# Designing a minibinder for a Bacillales NAD(P)-dependent oxidoreductase

Target sequence: MSLKGLSVSGRVRSDGIDYYATPNWATEELIKREKFEGLILEPCSGAGAISKVLEENGLDVISSDIRIDEHIYGEKGIDLLSIEETQAKNIITNPPFFMATESVEKSLDLIPDGGKVAMILKIQFLEGQKRYNFFQSTPLRRVYVFCKRVVFWNELLQVDDGNRSKHGGTICFAWYVWEKGYKGKPEIEWIL

Starting binder: MDDPYTTEERLRGYAYILKYFREYFRLYAKTNPEKAEFYAKQERKYRKMYRKALKEYREEKRQ

The two are predicted to dock like this:
């Protein structure tokens, strides 16, 4: 049980147990390889790590997050799973892993035909008997596998079990890209 | 390393986010009633999702 860290001090509760930031280079590698036309929704924006990279590269982004904390980038208090409609053509995000399939399905429902959903997920998302039907019924088009470990930063948390503001990635990650209406088999690419 | 997408891990994820919503409800209960109400509503909504995940987990364990 770990909520005691949140209750130890006010700074722990604001120290972003909620703020695991996608490193800028990981988002940059996605947009080098995948073309996104039209408005992009980042519905799990946190402090804006993904959103800001997209915006700095000239893309139009709407940002939101279910949380209402002061450091949230974009519109606060918006649950992706409760959004009924959006003007976005594309969704790019780092979703809560325990809701990954729901997040993908909802995102595909929200966007128009030809739109793209990109999510950074652990490589294990590809396996598992329970996800077989999910992968057969969703238009996965590309998986970009990171050859090196992606290190996610807790932007607000200085957890000293020896200074854990950064930690080495022990898990392989990939950008998973769905394209609504795509009928073919997915392709795998590698990011060196 | 454990598979982060099992029914057990989903249940842990829902339990975690519920504890987060409860903690923030308590944080704001006296100082910001609007934020407290927001987190109470989120806790209620996600409790339903937790119950569904728990049912799935229990069904898996009955084999």
């Amino acid at each position: 049980m770990s909520l005691k860290g949140l209750s130890v001090s006010g700074r722990v509760r604001s120290d972003g147990i909620d703020y695991y930031a996608t490193p800028n280079w990981a988002t940059e590698e996605l947009i080098k390889r995948e073309k996104f036309e039209g408005l992009i929704l980042e519905p799990c924006s946190g402090a804006g790590a993904i959103s800001k990279v997209l915006e700095e590269n000239g893309l139009d982004v709407i940002s939101s997050d279910i949380r209402i904390d002061e450091h949230i980038y974009g519109e606060k208090g918006i649950d992706l799973l409760s959004i009924e409609e959006t003007q976005a053509k594309n969704i790019i995000t780092n979703p809560p892993f325990f809701m990954a399939t729901e997040s993908v399905e909802k995102s595909l429902d929200l966007i128009p035909d030809g739109g793209k959903v990109a999510m950074i997920l652990k490589i294990q998302f590809l396996e598992g008997q329970k996800r077989y039907n999910f992968f057969q019924s969703t238009p996965l088009r590309r998986v970009y596998v990171f050859c090196k470990r992606v290190v996610f930063w807790n932007e607000l948390l200085q957890v000293d079990d020896g200074n854990r503001s950064k930690h080495g990635g022990t898990i392989c990650f990939a950008w998973y890209v769905w394209e609504k209406g795509y009928k073919g088999k997915p392709e795998i690419e590698w990011i060196l | 390393m454990d598979d982060p997408y099992t029914t057990e891990e989903r249940l842990r994820g829902y339990a975690y986010i519920l504890k987060y919503f409860r903690e923030y409800f308590r944080l704001y209960a006296k100082t910001n009633p609007e934020k407290a109400e927001f987190y109470a509503k989120q806790e209620r909504k996600y409790r339903k999702m937790y119950r569904k995940a728990l049912k799935e987990y229990r069904e898996e364990k009955r084999q």

Every structure here is computed, and every effect on binding is judged from those models rather than measured.

## Design 1

What is the binding outcome of K19R+Y24F+F38Y+K45G?

Prediction: a reduction. In helix 2, G45 gives up lysine's salt bridge to target D79 and hydrogen bond to S82. The binder docks differently, with F24 against target I66 and G77, Y38 against S82, and R19 free. No single mutation can be blamed.

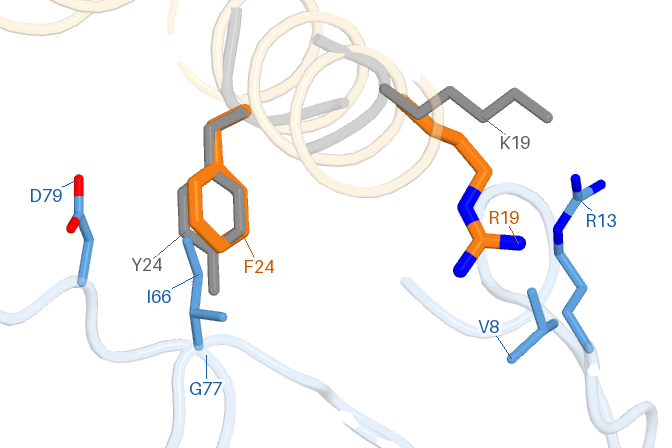
Y24F and K19R near target I66, G77 and D79, with the old binder overlaid on the new pose (old side chains gray, new orange, target blue). Dashes in these pictures mark polar contacts in a single prediction; only those that persist from model to model count as bonds in the text.

## Design 2

Is Y5N tolerated without loss of affinity?

Prediction: no, affinity is lost. Y5, in the binder's N-terminal loop, nestles among target F97, K122, Q124, F125 and R131 and hydrogen-bonds to the K122 backbone. Asparagine touches only R131, and the binder moves. This site apparently needs a large ring.

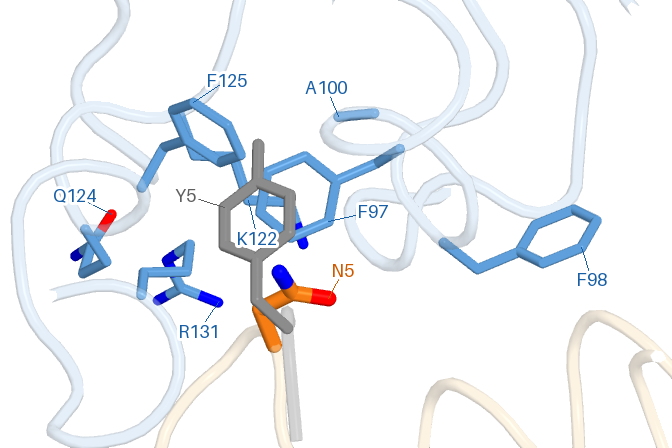
Y5N among target F97, K122, Q124, F125 and R131.

## Design 3

What does Y14F+A40K do to the interaction?

Prediction: it tightens it. F14, in helix 1, keeps tyrosine's contacts with target F98 and M99, a greasy patch that plausibly has little use for a hydroxyl. Position 40 stays clear of the target. The contacts do not settle which mutation helps; both enter the incumbent, the best design so far.

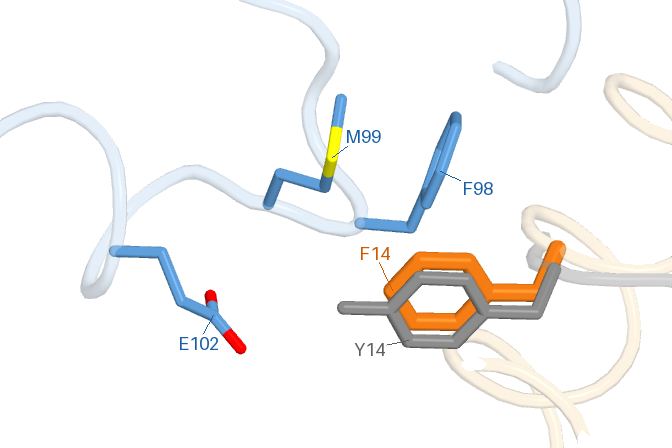
Y14F beside target F98, M99 and E102.

## Design 4

How does G13M compare with the incumbent in affinity?

Prediction: it falls far short. G13, in helix 1, just grazes target F98, and methionine yields no reliable docking. Glycine probably leaves room that a long side chain would crowd.

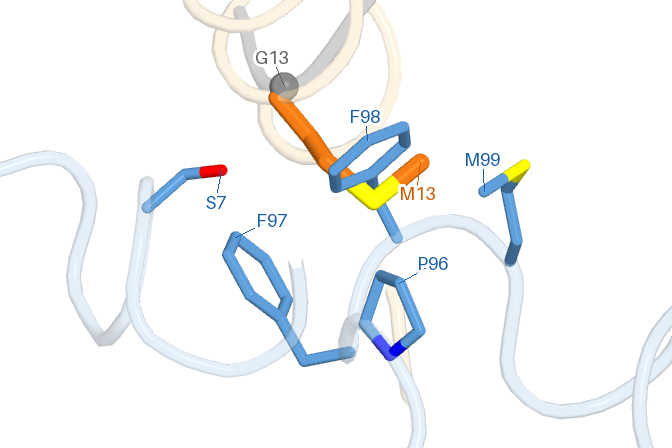
G13M overlaid on the earlier pose, near target F97, F98 and M99.

## Design 5

Is Y46L an upgrade?

Prediction: no, a large downgrade. Y46, in helix 2, rests against target I66, D79 and M99 and hydrogen-bonds to D79. With leucine, the binder cannot be placed dependably. Greasiness alone seems a poor substitute for a ring with a polar tip.

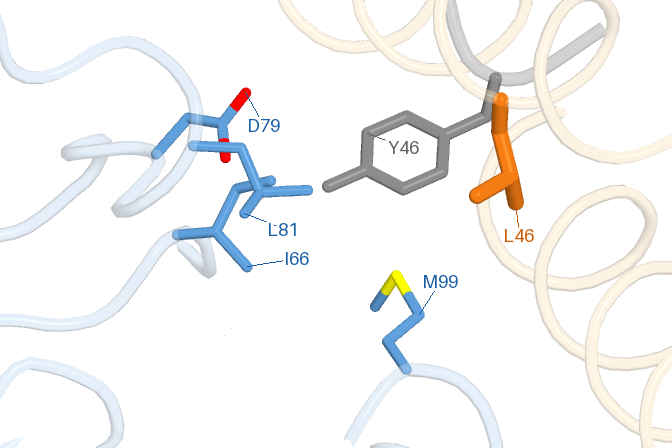
Y46L among target I66, D79, L81 and M99.

## Design 6

If you tried F38Y alone, what would you anticipate?

Prediction: an improvement. The helix 2 ring still meets target I68 and G77, and its new hydroxyl bonds to the I66 backbone. As the binder resettles, its Y39 gains a bond to the target's I68 backbone. These bonds likely explain the gain, and Y38 is carried forward.

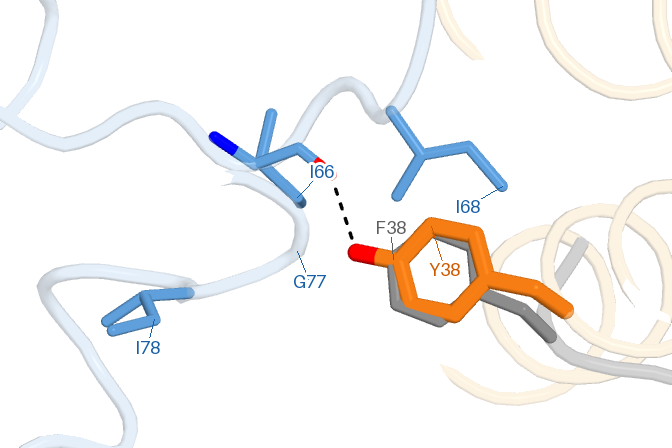
F38Y beside target I66, I68 and G77.

## Design 7

What is the binding outcome of R12I?

Prediction: a reduction. Neither side chain makes lasting contact from this helix 1 position, yet the binder shifts and its Q42 leaves target I66. The contacts offer no direct explanation.

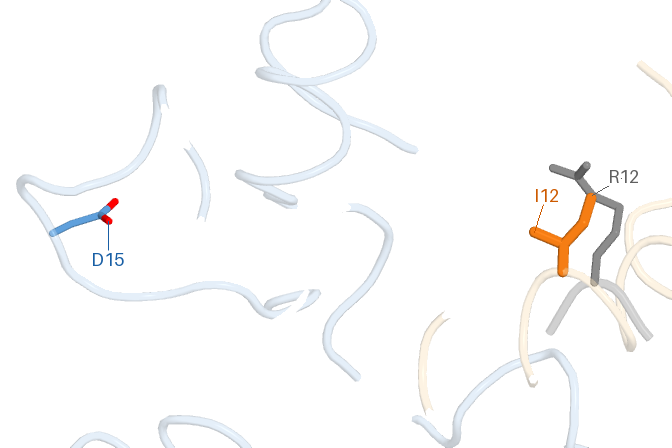
R12I with target D15.

## Design 8

Is Y28F tolerated without loss of affinity?

Prediction: no, affinity drops. This helix 1 ring goes from brushing target D69 to brushing I68. The binder moves, its Y20 and Y24 lose target D69, and its Y39 loses the backbone bond to I68. Those indirect losses may outweigh new contacts with target I66 and L81.

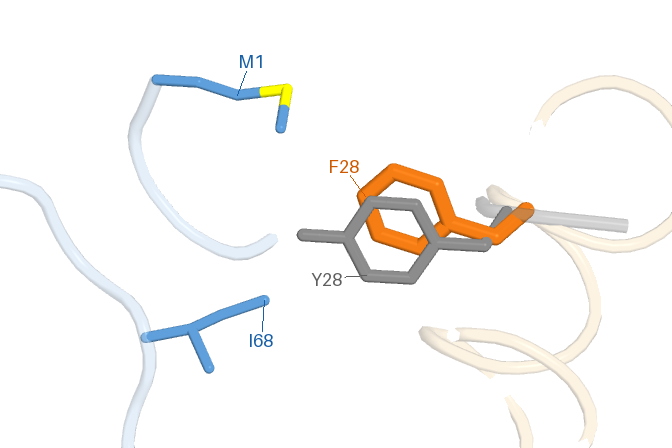
Y28F near target I68, with the old binder overlaid on the new pose.

## Design 9

What does E9M+I17V do to the interaction?

Prediction: it loosens it. In helix 1, M9 reaches target F97, whereas glutamate only skimmed F98. The shorter V17 keeps target F98 but loses the target's own I17. That lost reach may matter, though neither mutation is tested alone.

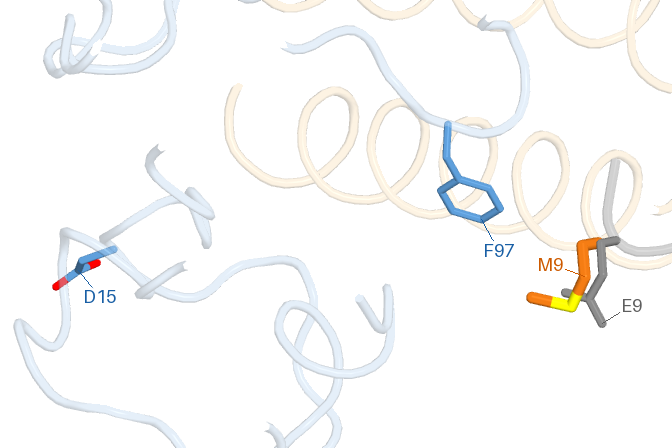
E9M near target D15 and F97.

## Design 10

How does D2G+P4D+E9L+Y24W compare with the incumbent?

Prediction: it falls short. In the loop, G2 loses a faint touch on target Q124, and D4 trades proline's contact with Q124 for a salt bridge to K122. L9 stays marginal, while W24 adds target L6. A more flexible loop might offset the new contacts.

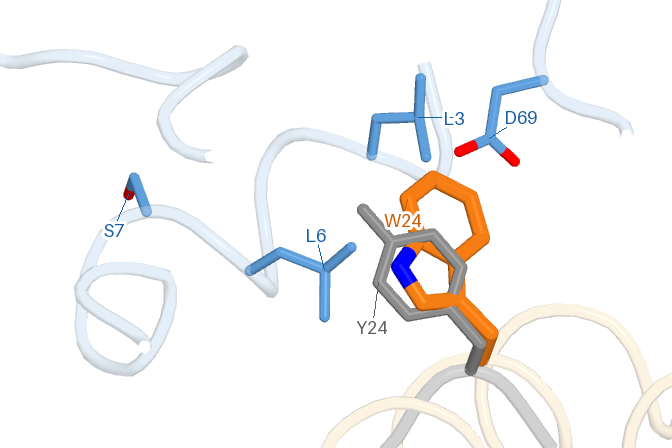
Y24W near target L6 and D69.

## Design 11

Is T7S+Y28F+Y39F+Q42V an upgrade?

Prediction: yes, an upgrade. F39 gives up hydrogen bonds to target I68 and D69 and lies against I66 and G77. F28 settles onto target I68, V42 meets D79 where glutamine met I66, and S7 eases away from K130. The repositioned helices seem to profit from hydrophobic fit. Y28F loses alone, so context evidently matters. All four mutations are kept.

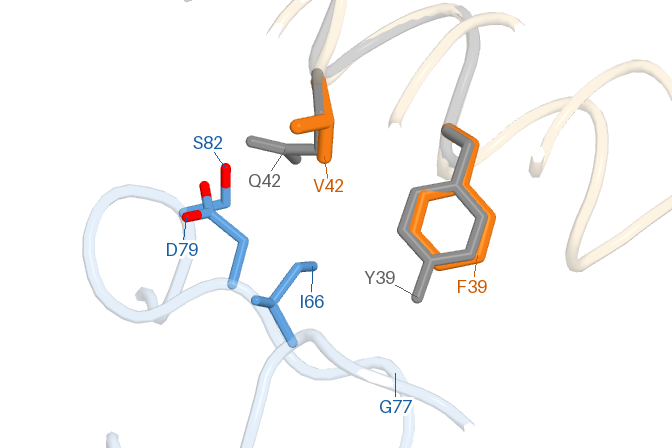
Y39F and Q42V near target I66, G77 and D79, with the old binder overlaid on the new pose.

## Design 12

If you tried R12I+E23R, what would you anticipate?

Prediction: essentially no change. As the binder shifts, I12 finds target L6, while position 23, also in helix 1, stays unengaged. Either the new background or R23 may offset R12I's earlier cost. The incumbent stands.

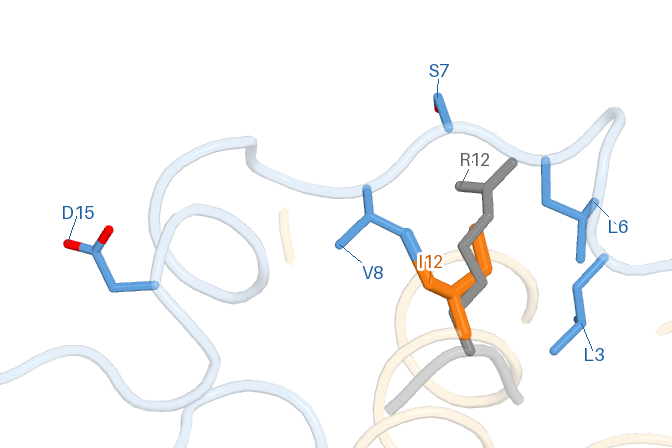
R12I near target L6 and D15.

## Design 13

What is the binding outcome of D2N+P4G+K45L+Y46R?

Prediction: a reduction. R46 forms a salt bridge with target D79 but loses tyrosine's contact with M99. L45 keeps lysine's contacts with target L81 and S82. In the loop, N2 is free and G4 has little hold on target F97 and K122. Losing the tyrosine and proline rings plausibly costs more than the charge pair returns.

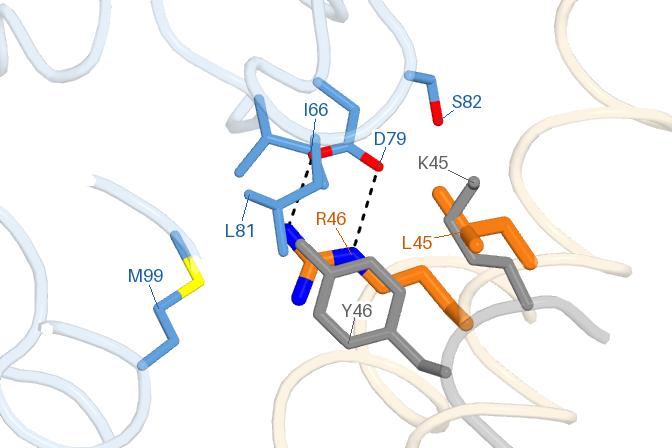
Y46R and K45L near target D79, L81, S82 and M99.

## Design 14

Is Y38D+E60L tolerated without loss of affinity?

Prediction: no, the loss is large, and no credible complex emerges. In the incumbent, Y38 bonds to the target's D79 backbone, and E60, late in helix 2, pairs with target K130. Leucine cannot form that salt bridge, and aspartate may be repelled by D79. Either could be responsible.

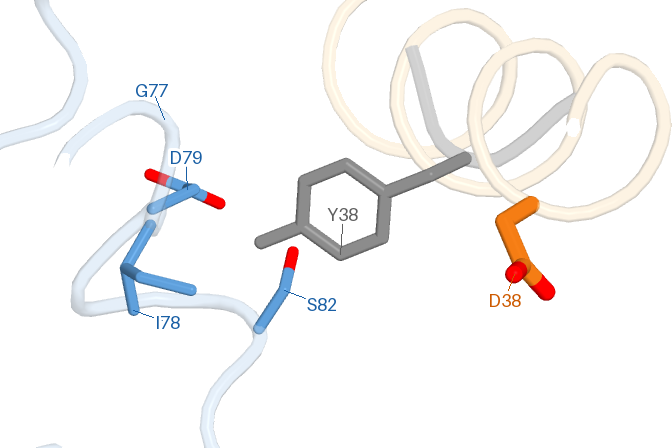
Y38D overlaid on the earlier pose, near target G77, D79 and S82.

## Design 15

What does Y20A+Y24H+F39D+E60N do to the interaction?

Prediction: it loosens it. A20 and D39 make no lasting contact, H24 keeps target I68 but loses R67, and N60 forfeits the K130 salt bridge. The binder shifts, and its Y5 loses target K122 and Q124. Thinner aromatic coverage and the missing charge probably both contribute.

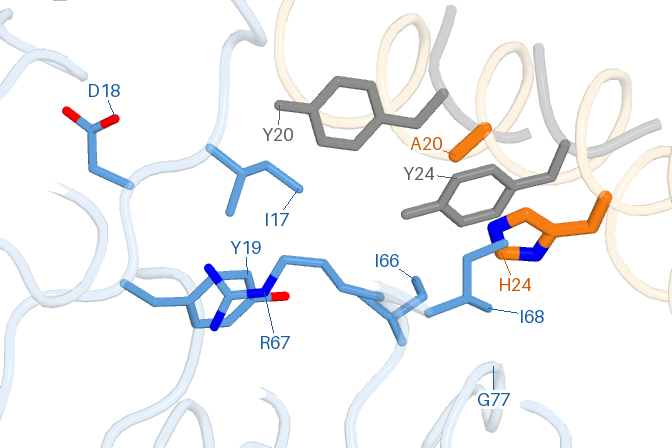
Y24H and Y20A near target I17, R67 and I68.

## Design 16

How does Y5R+Y16L+Y46S+E60D compare with the incumbent?

Prediction: it falls far short, with no trustworthy docking. Y5 and Y46 are each costly to replace alone, making them likely culprits, and R5 could face repulsion from target K122 and R131. The mutations also alter Y16's contact with target I17 and shorten the acid paired with K130.

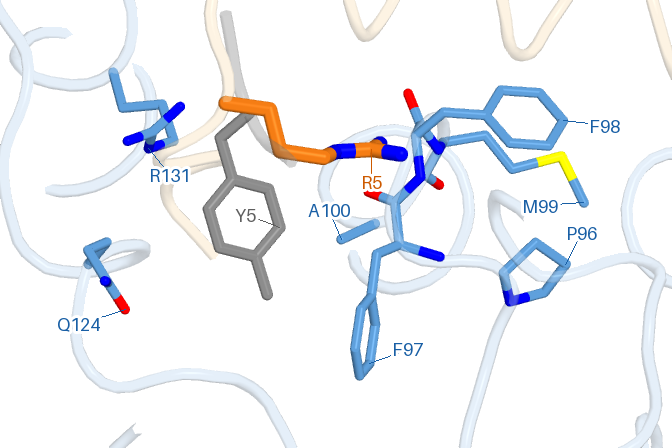
Y5R overlaid on the earlier pose, near target F97, Q124 and R131.

## Design 17

Is F28N+V42W an upgrade?

Prediction: no, a large downgrade. N28 abandons target I68. W42 adds target I66 and S82 to valine's contact with D79, but the binder moves and its Y38 loses the D79 backbone bond. Tryptophan may be too bulky here, though its effect cannot be separated from the lost ring at 28.

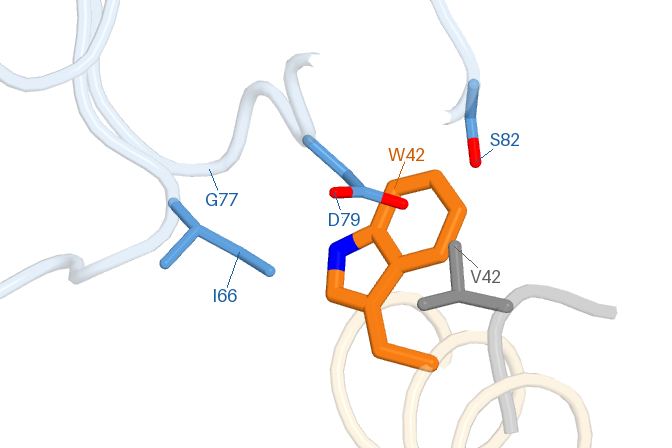
V42W among target I66, D79 and S82.

## Design 18

If you tried D2E+F14V, what would you anticipate?

Prediction: a decline. V14 keeps target F98 but no longer reaches M99, and position 2 stays peripheral. The binder shifts, and its Y5 loses a backbone bond to target R131. Valine is probably too small to span the hydrophobic patch.

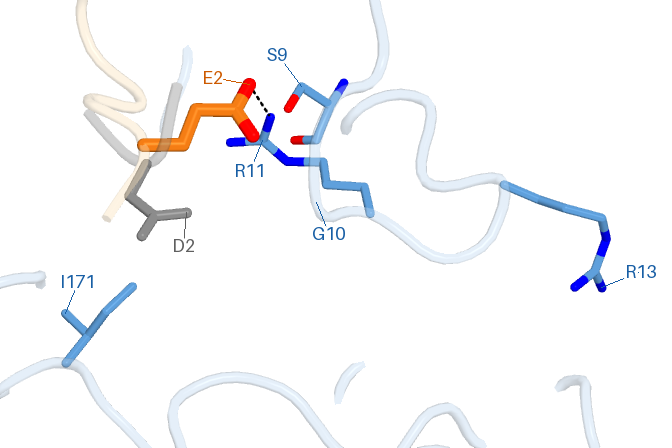
D2E with target R11, R13 and I171.

## What the target wants

The best is design 11, predicted to bind far better than the starting binder. It carries T7S+Y14F+Y28F+F38Y+Y39F+A40K+Q42V.

Final binder: MDDPYTSEERLRGFAYILKYFREYFRLFAKTNPEKAEYFKKVERKYRKMYRKALKEYREEKRQ

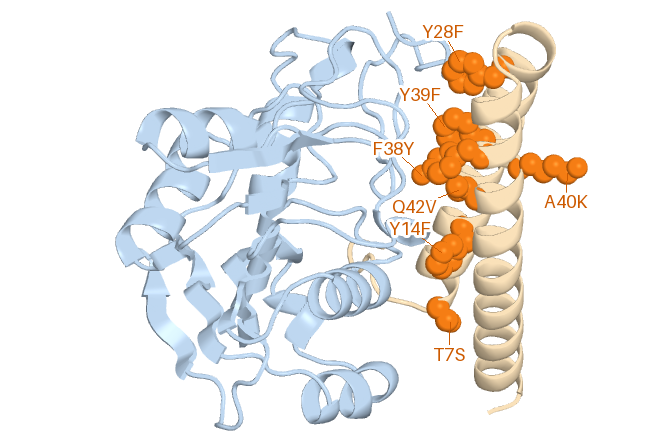
The final complex, with the target pale blue, the binder pale orange and side chains that differ from the start as orange spheres.

The predictions favor tyrosine at binder positions 5 and 46, the first lodged among target F97, K122, Q124, F125 and R131, the second bonding to D79 beside L81 and M99. They also favor tyrosine at 38, whose hydroxyl reaches the target backbone, and glycine at 13, next to target F98. Single mutations support each of these choices.

With less direct evidence, the models favor F14 and I17 over the target's F98/M99 patch, and F21, Y24, F28 and F39 along target I66 to I68, with a compact V42 near D79. P4 sits against target F97 and K122, and R10 and E60 supply salt bridges to target E102 and K130.

The predictions argue against giving up the rings at 5 and 46 or adding bulk at 13. Acids at 38 or 39, tryptophan at 42 and smaller side chains at 14 or 17 also appear only in losing combinations. On this target, a new contact or salt bridge seems to be worth having only if the existing aromatic fit survives.